Side-chain changes in a nanobody designed against an archaeal helix-turn-helix protein

The target is a helix-turn-helix type 11 domain-containing protein from Archaea, possibly just one domain of it. The site spans a helical face, an adjoining stretch of strands rich in aromatic residues, and nearby loops bearing charged side chains.

Target sequence: MGFENLSKLERQLYEYIKRNDFVTTPWSTARAAQHLGVSREEVYKALAKLTKEIRDNIWIFYHDGALRVVAE

Starting nanobody: EVQLVESGGGLVQPGGSLTLSCAASGFTVSSYAMAWYRQAPGKKRELVAYINSGGGTYYMDSVKGRFTISRDNAKNSVYLQMNSLRAEDTAVYYCAKIDITFSSGDIDAKVYWGQGTLVTVSS

Predicted starting complex, target first:
């Protein structure tokens, strides 16, 4: 468990989330997939892995009708 | 069945402090993400503070430094300490349990709400 257990894609997703304001802008799996050059399925699986491995550094919540995602 | 009961709301002067409590039943608070939301008259319900199952916390910028979310696992309760209160903090405050699920194809959230407790900040 922890950051050392993350694949390259999972680390890239974490940095993508960390560098962006997905509290003000709603989360979109599709936009993340486009940004990372992978499928939506790959992003979805990577995000699920992040919530298991670094759960103290990832927040997913609902706000104003949409999901929001924060990495710290 | 999931139940969330907020308490501790009331009338308070600007600059004052108030502690909100949320007693949970039907689940263990430390196993889920918990949050406080608020809804001012004529506005949409908005996130205030969030605590994940591991104890990590997140605050919206409007309350950061003034509000603190915490939990007491022995009492199965969640709290919101509100300091340096302002008129714009006036709202009904809701305790929430957030159950995030990863289904094939996307992420979904089910949010369980309490009944709310009114906080009025007025001179």
């Amino acid at each position: 468990m922890g950051f050392e257990n993350l694949s390259k894609l999972e680390r890239q997703l974490y940095e993508y989330i960390k560098r962006n304001d997905f509290v003000t802008t709603p989360w979109s799996t599709a936009r993340a997939a486009q940004h990372l050059g992978v499928s939506r399925e790959e992003v979805y699986k990577a995000l699920a892995k992040l919530t298991k491995e670094i759960r103290d550094n990832i927040w997913i919540f609902y706000h104003d009708g949409a999901l929001r995602v924060v990495a710290e | 069945e999931v139940q969330l009961v907020e308490s501790g709301g009331g009338l308070v002067q600007p600059g004052g402090s108030l502690t909100l409590s949320c007693a949970a039943s039907g689940f263990t608070v430390s196993s889920y993400a918990m949050a406080w939301y608020r809804q001012a008259p004529g506005k949409k319900r908005e996130l205030v503070a969030y605590i994940n199952s591991g104890g990590g916390t997140y605050y919206m910028d409007s309350v950061k430094g003034r509000f603190t979310i915490s939990r007491d696992n022995a009492k199965n309760s969640v709290y919101l300490q509100m300091n340096s209160l302002r008129a714009e903090d006036t709202a009904v405050y809701y305790c929430a349990k957030i159950d995030i699920t990863f289904s094939s194809g996307d992420i979904d959230a089910k949010v369980y709400w309490g009944q709310g407790t009114l906080v009025t900040v007025s001179s």

Every structure and binding verdict here comes from computation, with no experimental measurement behind it. Numbering runs sequentially along each chain and follows no antibody scheme.

In the starting model, the nanobody's CDR3 covers the helical face, with its Phe102 against target Tyr44, Leu47, Ala48 and Thr51. CDR2 lays Tyr50 and Tyr58 over target Trp59 and Phe61. From the framework, Tyr37 hydrogen bonds to the backbone of target Tyr62, and Lys44 forms a salt bridge with target Asp64. Each mutant is built on the running best, and its changes are kept only if it improves on that design.

In the computational screen, G56Y is predicted to leave binding about unchanged. Gly56 in CDR2 hydrogen bonds through its backbone to target Trp59, whereas the tyrosine rests against target Asp56. This looks like an even trade of a polar contact for packing, and the glycine stays.

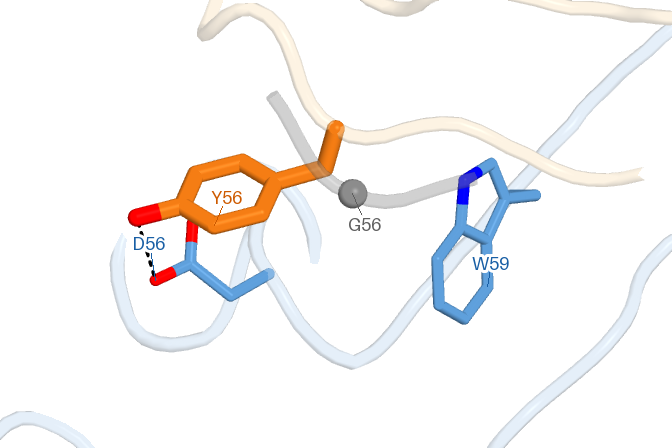
G56Y is shown with the old residue in gray, the new one in orange, and target Asp56 and Trp59 in blue. The close-ups each come from a single predicted structure, whose polar contacts are dashed; only those that persist from model to model count as bonds in the text.

Assessed for binding to the target, the Y58H, G105L, V111L mutant is predicted to bind less strongly than the running best. Binder Tyr58 originally covers target Val23, Trp59, Phe61 and Val70, while in CDR3 Gly105 grazes target Arg40 and Val111 meets target Tyr62. The mutant cannot be placed reliably. A more polar histidine may suit that hydrophobic patch poorly, but any of the changes could be responsible.

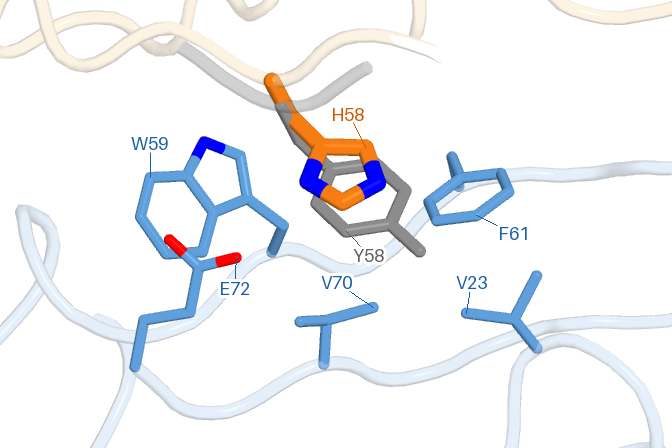
Y58H is shown with target Val23, Trp59, Phe61, Val70 and Glu72.

When S31Y, N52T and G56S are introduced into the running best, predicted binding declines. Ser31 in CDR1 has no stable contact to lose, but Asn52 in CDR2 hydrogen bonds to the backbone of target Arg55 and leans on Trp59, which binder Gly56 also engages. With no dependable model of the new complex, the cause remains open.

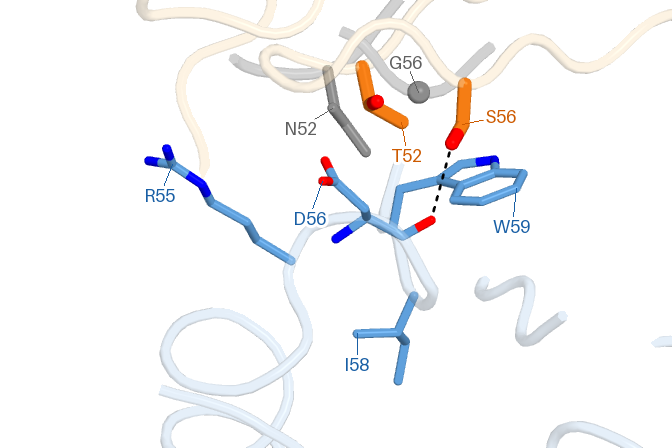
N52T and G56S are shown with target Arg55, Asp56, Ile58 and Trp59.

The I100T, F102R, S103T mutant is expected to leave this binder far less able to bind the target. These changes affect the Phe102 contact with the helix, the packing of binder Ile100 on target Ile60, and the backbone hydrogen bond from binder Ser103 to target Tyr44. The new arrangement is uncertain, but putting polar and charged groups on a largely nonpolar surface is plausibly costly.

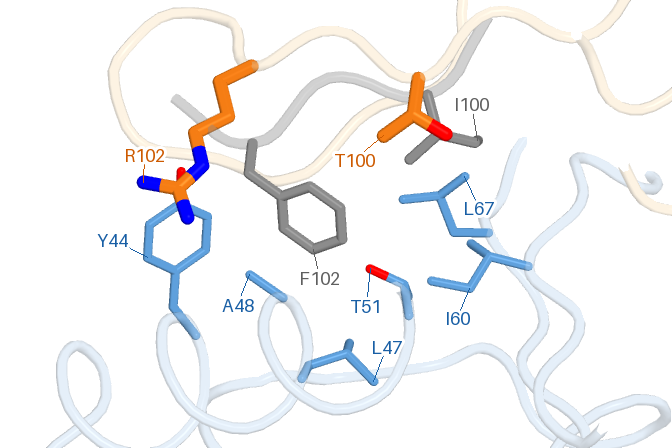
F102R and I100T are laid onto the earlier design's pose beside target Tyr44, Leu47, Ala48, Thr51, Ile60 and Leu67.

Here N52D is examined alone, and modelled binding is diminished by it. Aspartate is about the size of asparagine but has no amide to donate a hydrogen bond, so it may forfeit the link to the backbone of target Arg55. That is an inference, since the mutant has no trustworthy pose.

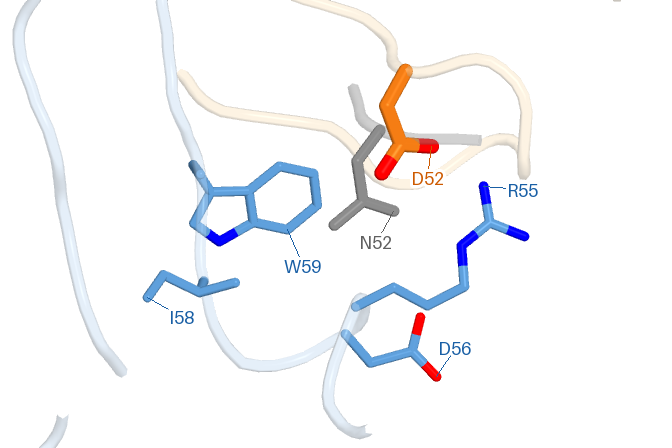
N52D is shown with target Arg55, Asp56, Ile58 and Trp59.

For mutant N52L, Y58I, F102M, predicted binding is greatly diminished. The binder gives up its amide beside target Arg55, its ring over target Trp59 and Phe61, and its ring against the helix. No convincing complex emerges, and the cost cannot be divided among these changes.

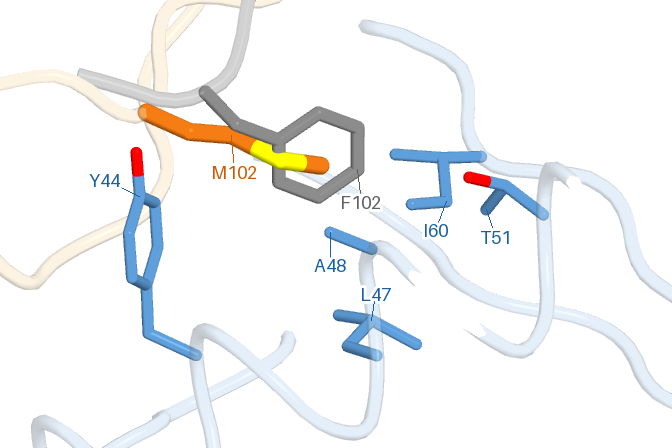
F102M is shown with target Tyr44, Leu47, Ala48, Thr51 and Ile60.

The screen predicts that A33G, N52K and G56S together leave binding much the same. Binder position 33 makes no lasting contact either way. Lys52 keeps the contacts with target Arg55 and Trp59 and also bonds to the backbone of target Ile58, as suits a long hydrogen bond donor. Binder Ser56 bonds to target Asp56 and lies against Trp59, but binder Tyr50 loses its packing on target Ile60. Gains and losses may cancel, and nothing is kept.

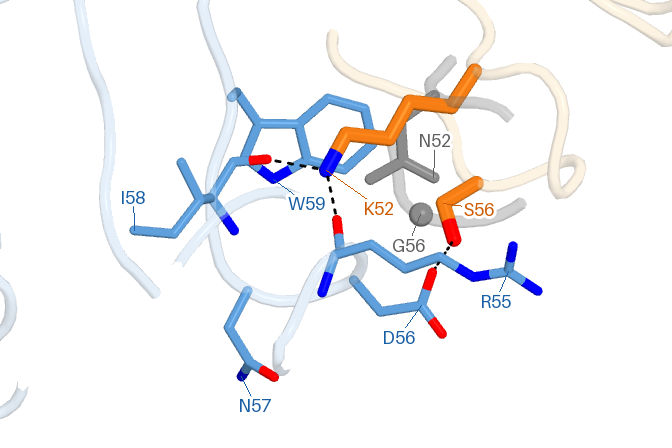
N52K and G56S are shown with target Arg55, Asp56, Asn57, Ile58 and Trp59.

Assessed against the target, the S53P, G55K, S103A mutant is computed to bind about as strongly as the running best. In CDR2, Pro53 drops a marginal contact with target Arg55, while Lys55 gains a backbone hydrogen bond to target Asp56, though no salt bridge. In CDR3, position 103 loses its hydrogen bond to target Tyr44 and Phe102 slips off the same residue, perhaps offsetting the gain.

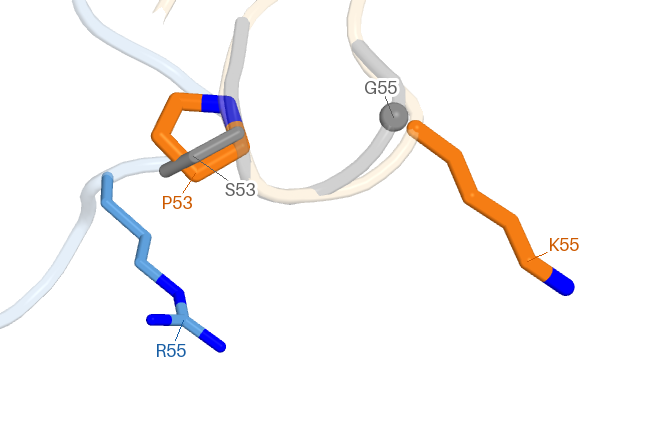
G55K and S53P are shown with target Arg55.

When Y58H, I98R and I107R go into the running best, predicted binding declines sharply. Binder Ile107 normally nestles among target Tyr44, Leu47 and Leu67, and binder Ile98 brushes target Phe61. Arginines here would probably have to bury charge, and the strands also lose their cover from binder Tyr58. The mutant's placement is too doubtful to confirm either explanation.

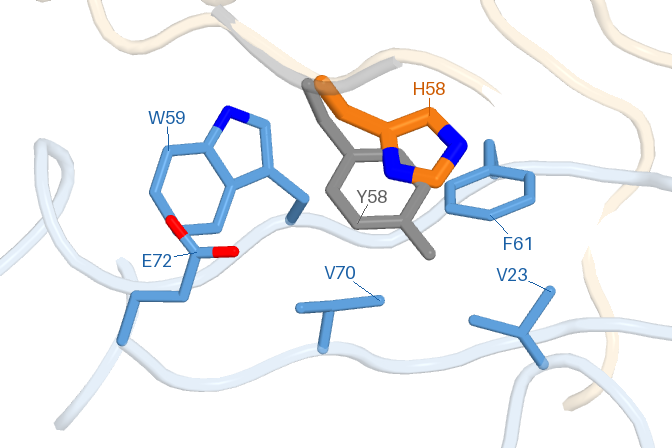
Y58H is laid onto the earlier design's pose beside target Val23, Trp59, Phe61, Val70 and Glu72.

The S103D mutant is expected to leave the binder about as able to bind as before. The backbone hydrogen bond to target Tyr44 disappears and the aspartate finds no steady partner, which suggests that this bond contributes little. The starting design is still the running best.

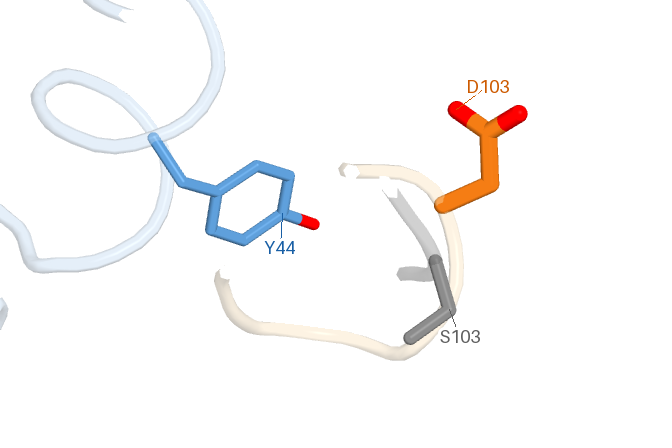
S103D is shown with target Tyr44.

Here N52D, G56S and A109W are examined together, and predicted binding is enhanced. Binder Asp52 exchanges the asparagine's contacts for a salt bridge with target Arg55. Ser56, bringing a hydroxyl that glycine lacks, hydrogen bonds to target Asp56, Trp59 and the Arg55 backbone. In CDR3, where Ala109 hardly reaches target Leu67, tryptophan spreads across target Tyr62, Gly65, Ala66 and Leu67. Binder Trp113 also gains target Tyr62, and binder Phe102 picks up packing on target Ile60 as binder Tyr50 loses it.

This becomes the running best. Since N52D alone is unfavorable and G56S has appeared in mutants that gain nothing, the tryptophan is a tempting explanation, but the changes may depend on one another.

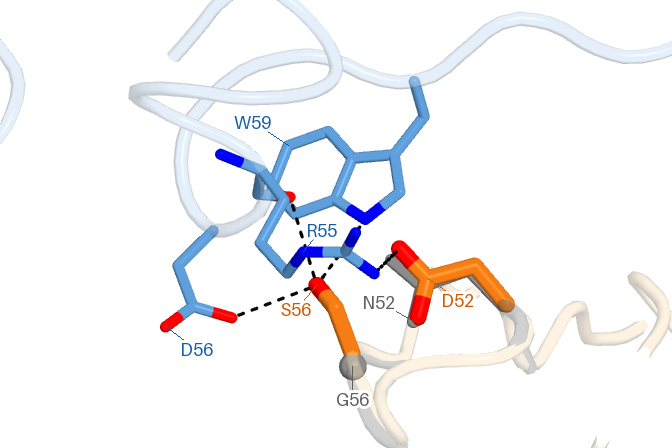
G56S and N52D are shown with target Arg55, Asp56 and Trp59, with the old binder laid onto the new pose.

For mutant W109N, computed binding is greatly diminished, and no reliable pose remains. This single change shows that the running best depends on its tryptophan. A small polar amide presumably cannot replace a broad indole over target Tyr62, Gly65, Ala66 and Leu67.

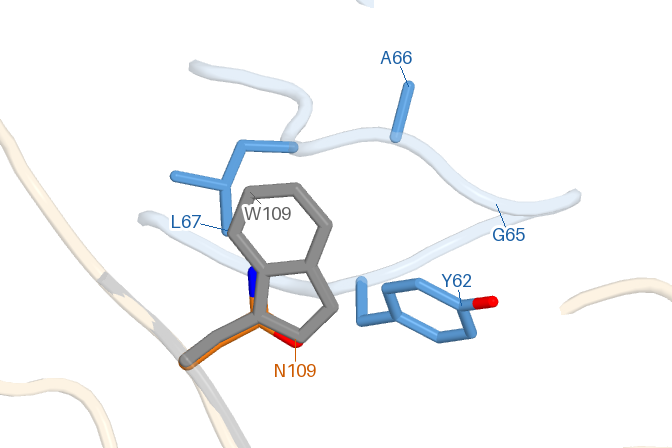
W109N is shown with target Tyr62, Gly65, Ala66 and Leu67.

In the screen, T57I is predicted to strengthen binding, and it is carried forward. Threonine and isoleucine at this CDR2 position both only skim target Trp59, so the contacts do not explain the gain.

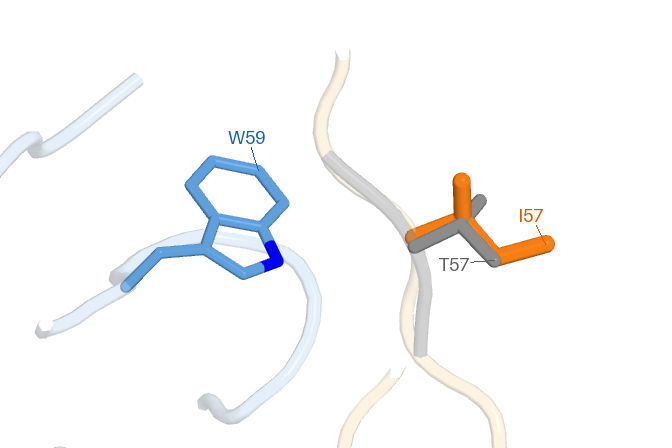
T57I is shown with target Trp59.

On assessment, the G54Q, F102W, G105V mutant is predicted to bind far less strongly than the running best. Binder Gln54 now lies against target Arg55, Trp102 keeps the phenylalanine's partners and adds target Thr51, and Val105 only grazes target Arg40 and Tyr44. Binder Ser56 loses its packing on target Arg55 and Asp56, which hardly accounts for so large a drop. Bigger side chains can touch more of the target without making a better design.

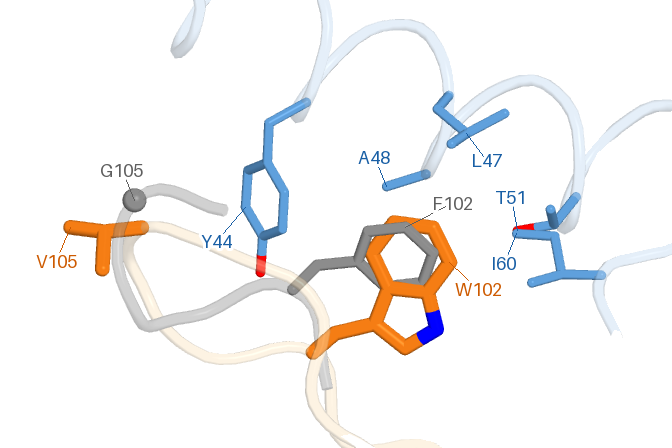
F102W and G105V are shown with target Tyr44, Leu47, Ala48, Thr51 and Ile60.

When I57T, D106S and W109S are introduced, modelled binding falls steeply. The mutant undoes the favorable isoleucine, shortens the CDR3 aspartate that hydrogen bonds to target Thr29, and removes the indole from target Tyr62 and Leu67. Its own contacts are unresolved. The result agrees with W109N but says little about Asp106 by itself.

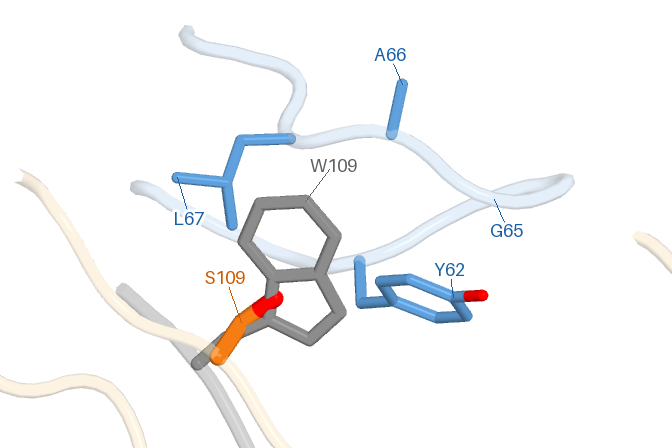
W109S is shown with target Tyr62, Gly65, Ala66 and Leu67.

The Y58L, S103V, S104P mutant is expected to leave the binder better able to bind, and it is kept. Binder Leu58 holds on to target Trp59 and Phe61 while giving up Val70, so a ring is not essential there. Neither CDR3 serine has a steady contact in the running best, whereas Pro104 sits against target Tyr44 and Val103 lightly touches it. Proline may also stiffen the loop, though no change is isolated here. Elsewhere, binder Met60 gains target Phe61, binder Ile100 moves from target Ile60 to Leu67, and binder Trp109 releases target Ala66.

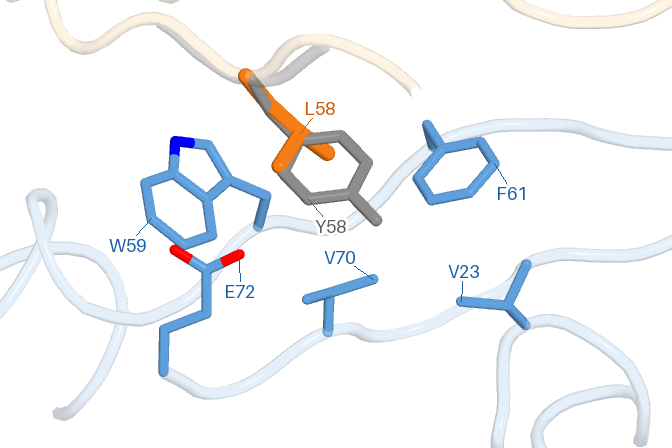
Y58L is shown with target Val23, Trp59, Phe61, Val70 and Glu72.

That mutant is the best overall, carrying N52D, G56S, T57I, Y58L, S103V, S104P and A109W. It is predicted to bind far better than the start, with moderate confidence in the modelled interface.

Final nanobody: EVQLVESGGGLVQPGGSLTLSCAASGFTVSSYAMAWYRQAPGKKRELVAYIDSGGSILYMDSVKGRFTISRDNAKNSVYLQMNSLRAEDTAVYYCAKIDITFVPGDIDWKVYWGQGTLVTVSS

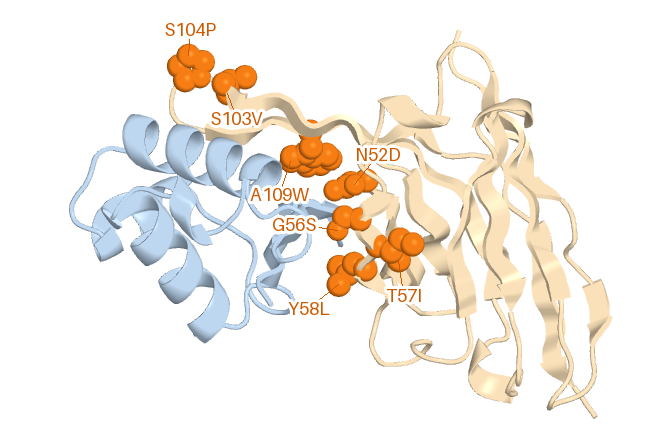
The final complex is shown with the target in pale blue, the binder in pale orange, and side chains that differ from the start as orange spheres.

Against this target, the predictions favor a hydrophobic CDR3 spanning helix and strands. The clearest case is tryptophan at binder position 109, over target Tyr62, Gly65 and Leu67. Binder Phe102, Pro104, Ile100 and Ile107 between them cover target Tyr44, Leu47, Ala48, Ile60 and Leu67. Target Trp59 and Phe61 take aromatic or aliphatic partners at binder positions 50 and 58, and isoleucine is preferred to threonine at 57 for reasons unseen.

Polar contacts complete the modelled interface: binder Ser56 with the target's Arg55 and Asp56 loop, Asp106 with target Thr29, Tyr37 with the backbone of target Tyr62, and Lys44 with target Asp64. Binder Asp52 depends on context, and its salt bridge is not among the final contacts, while position 103 accepts several kinds of side chain. The predictions argue against a small polar residue at binder position 109. More tentatively, because these changes only come in combinations, they argue against replacing Phe102, putting histidine at 58, or placing arginine on the nonpolar face of CDR3.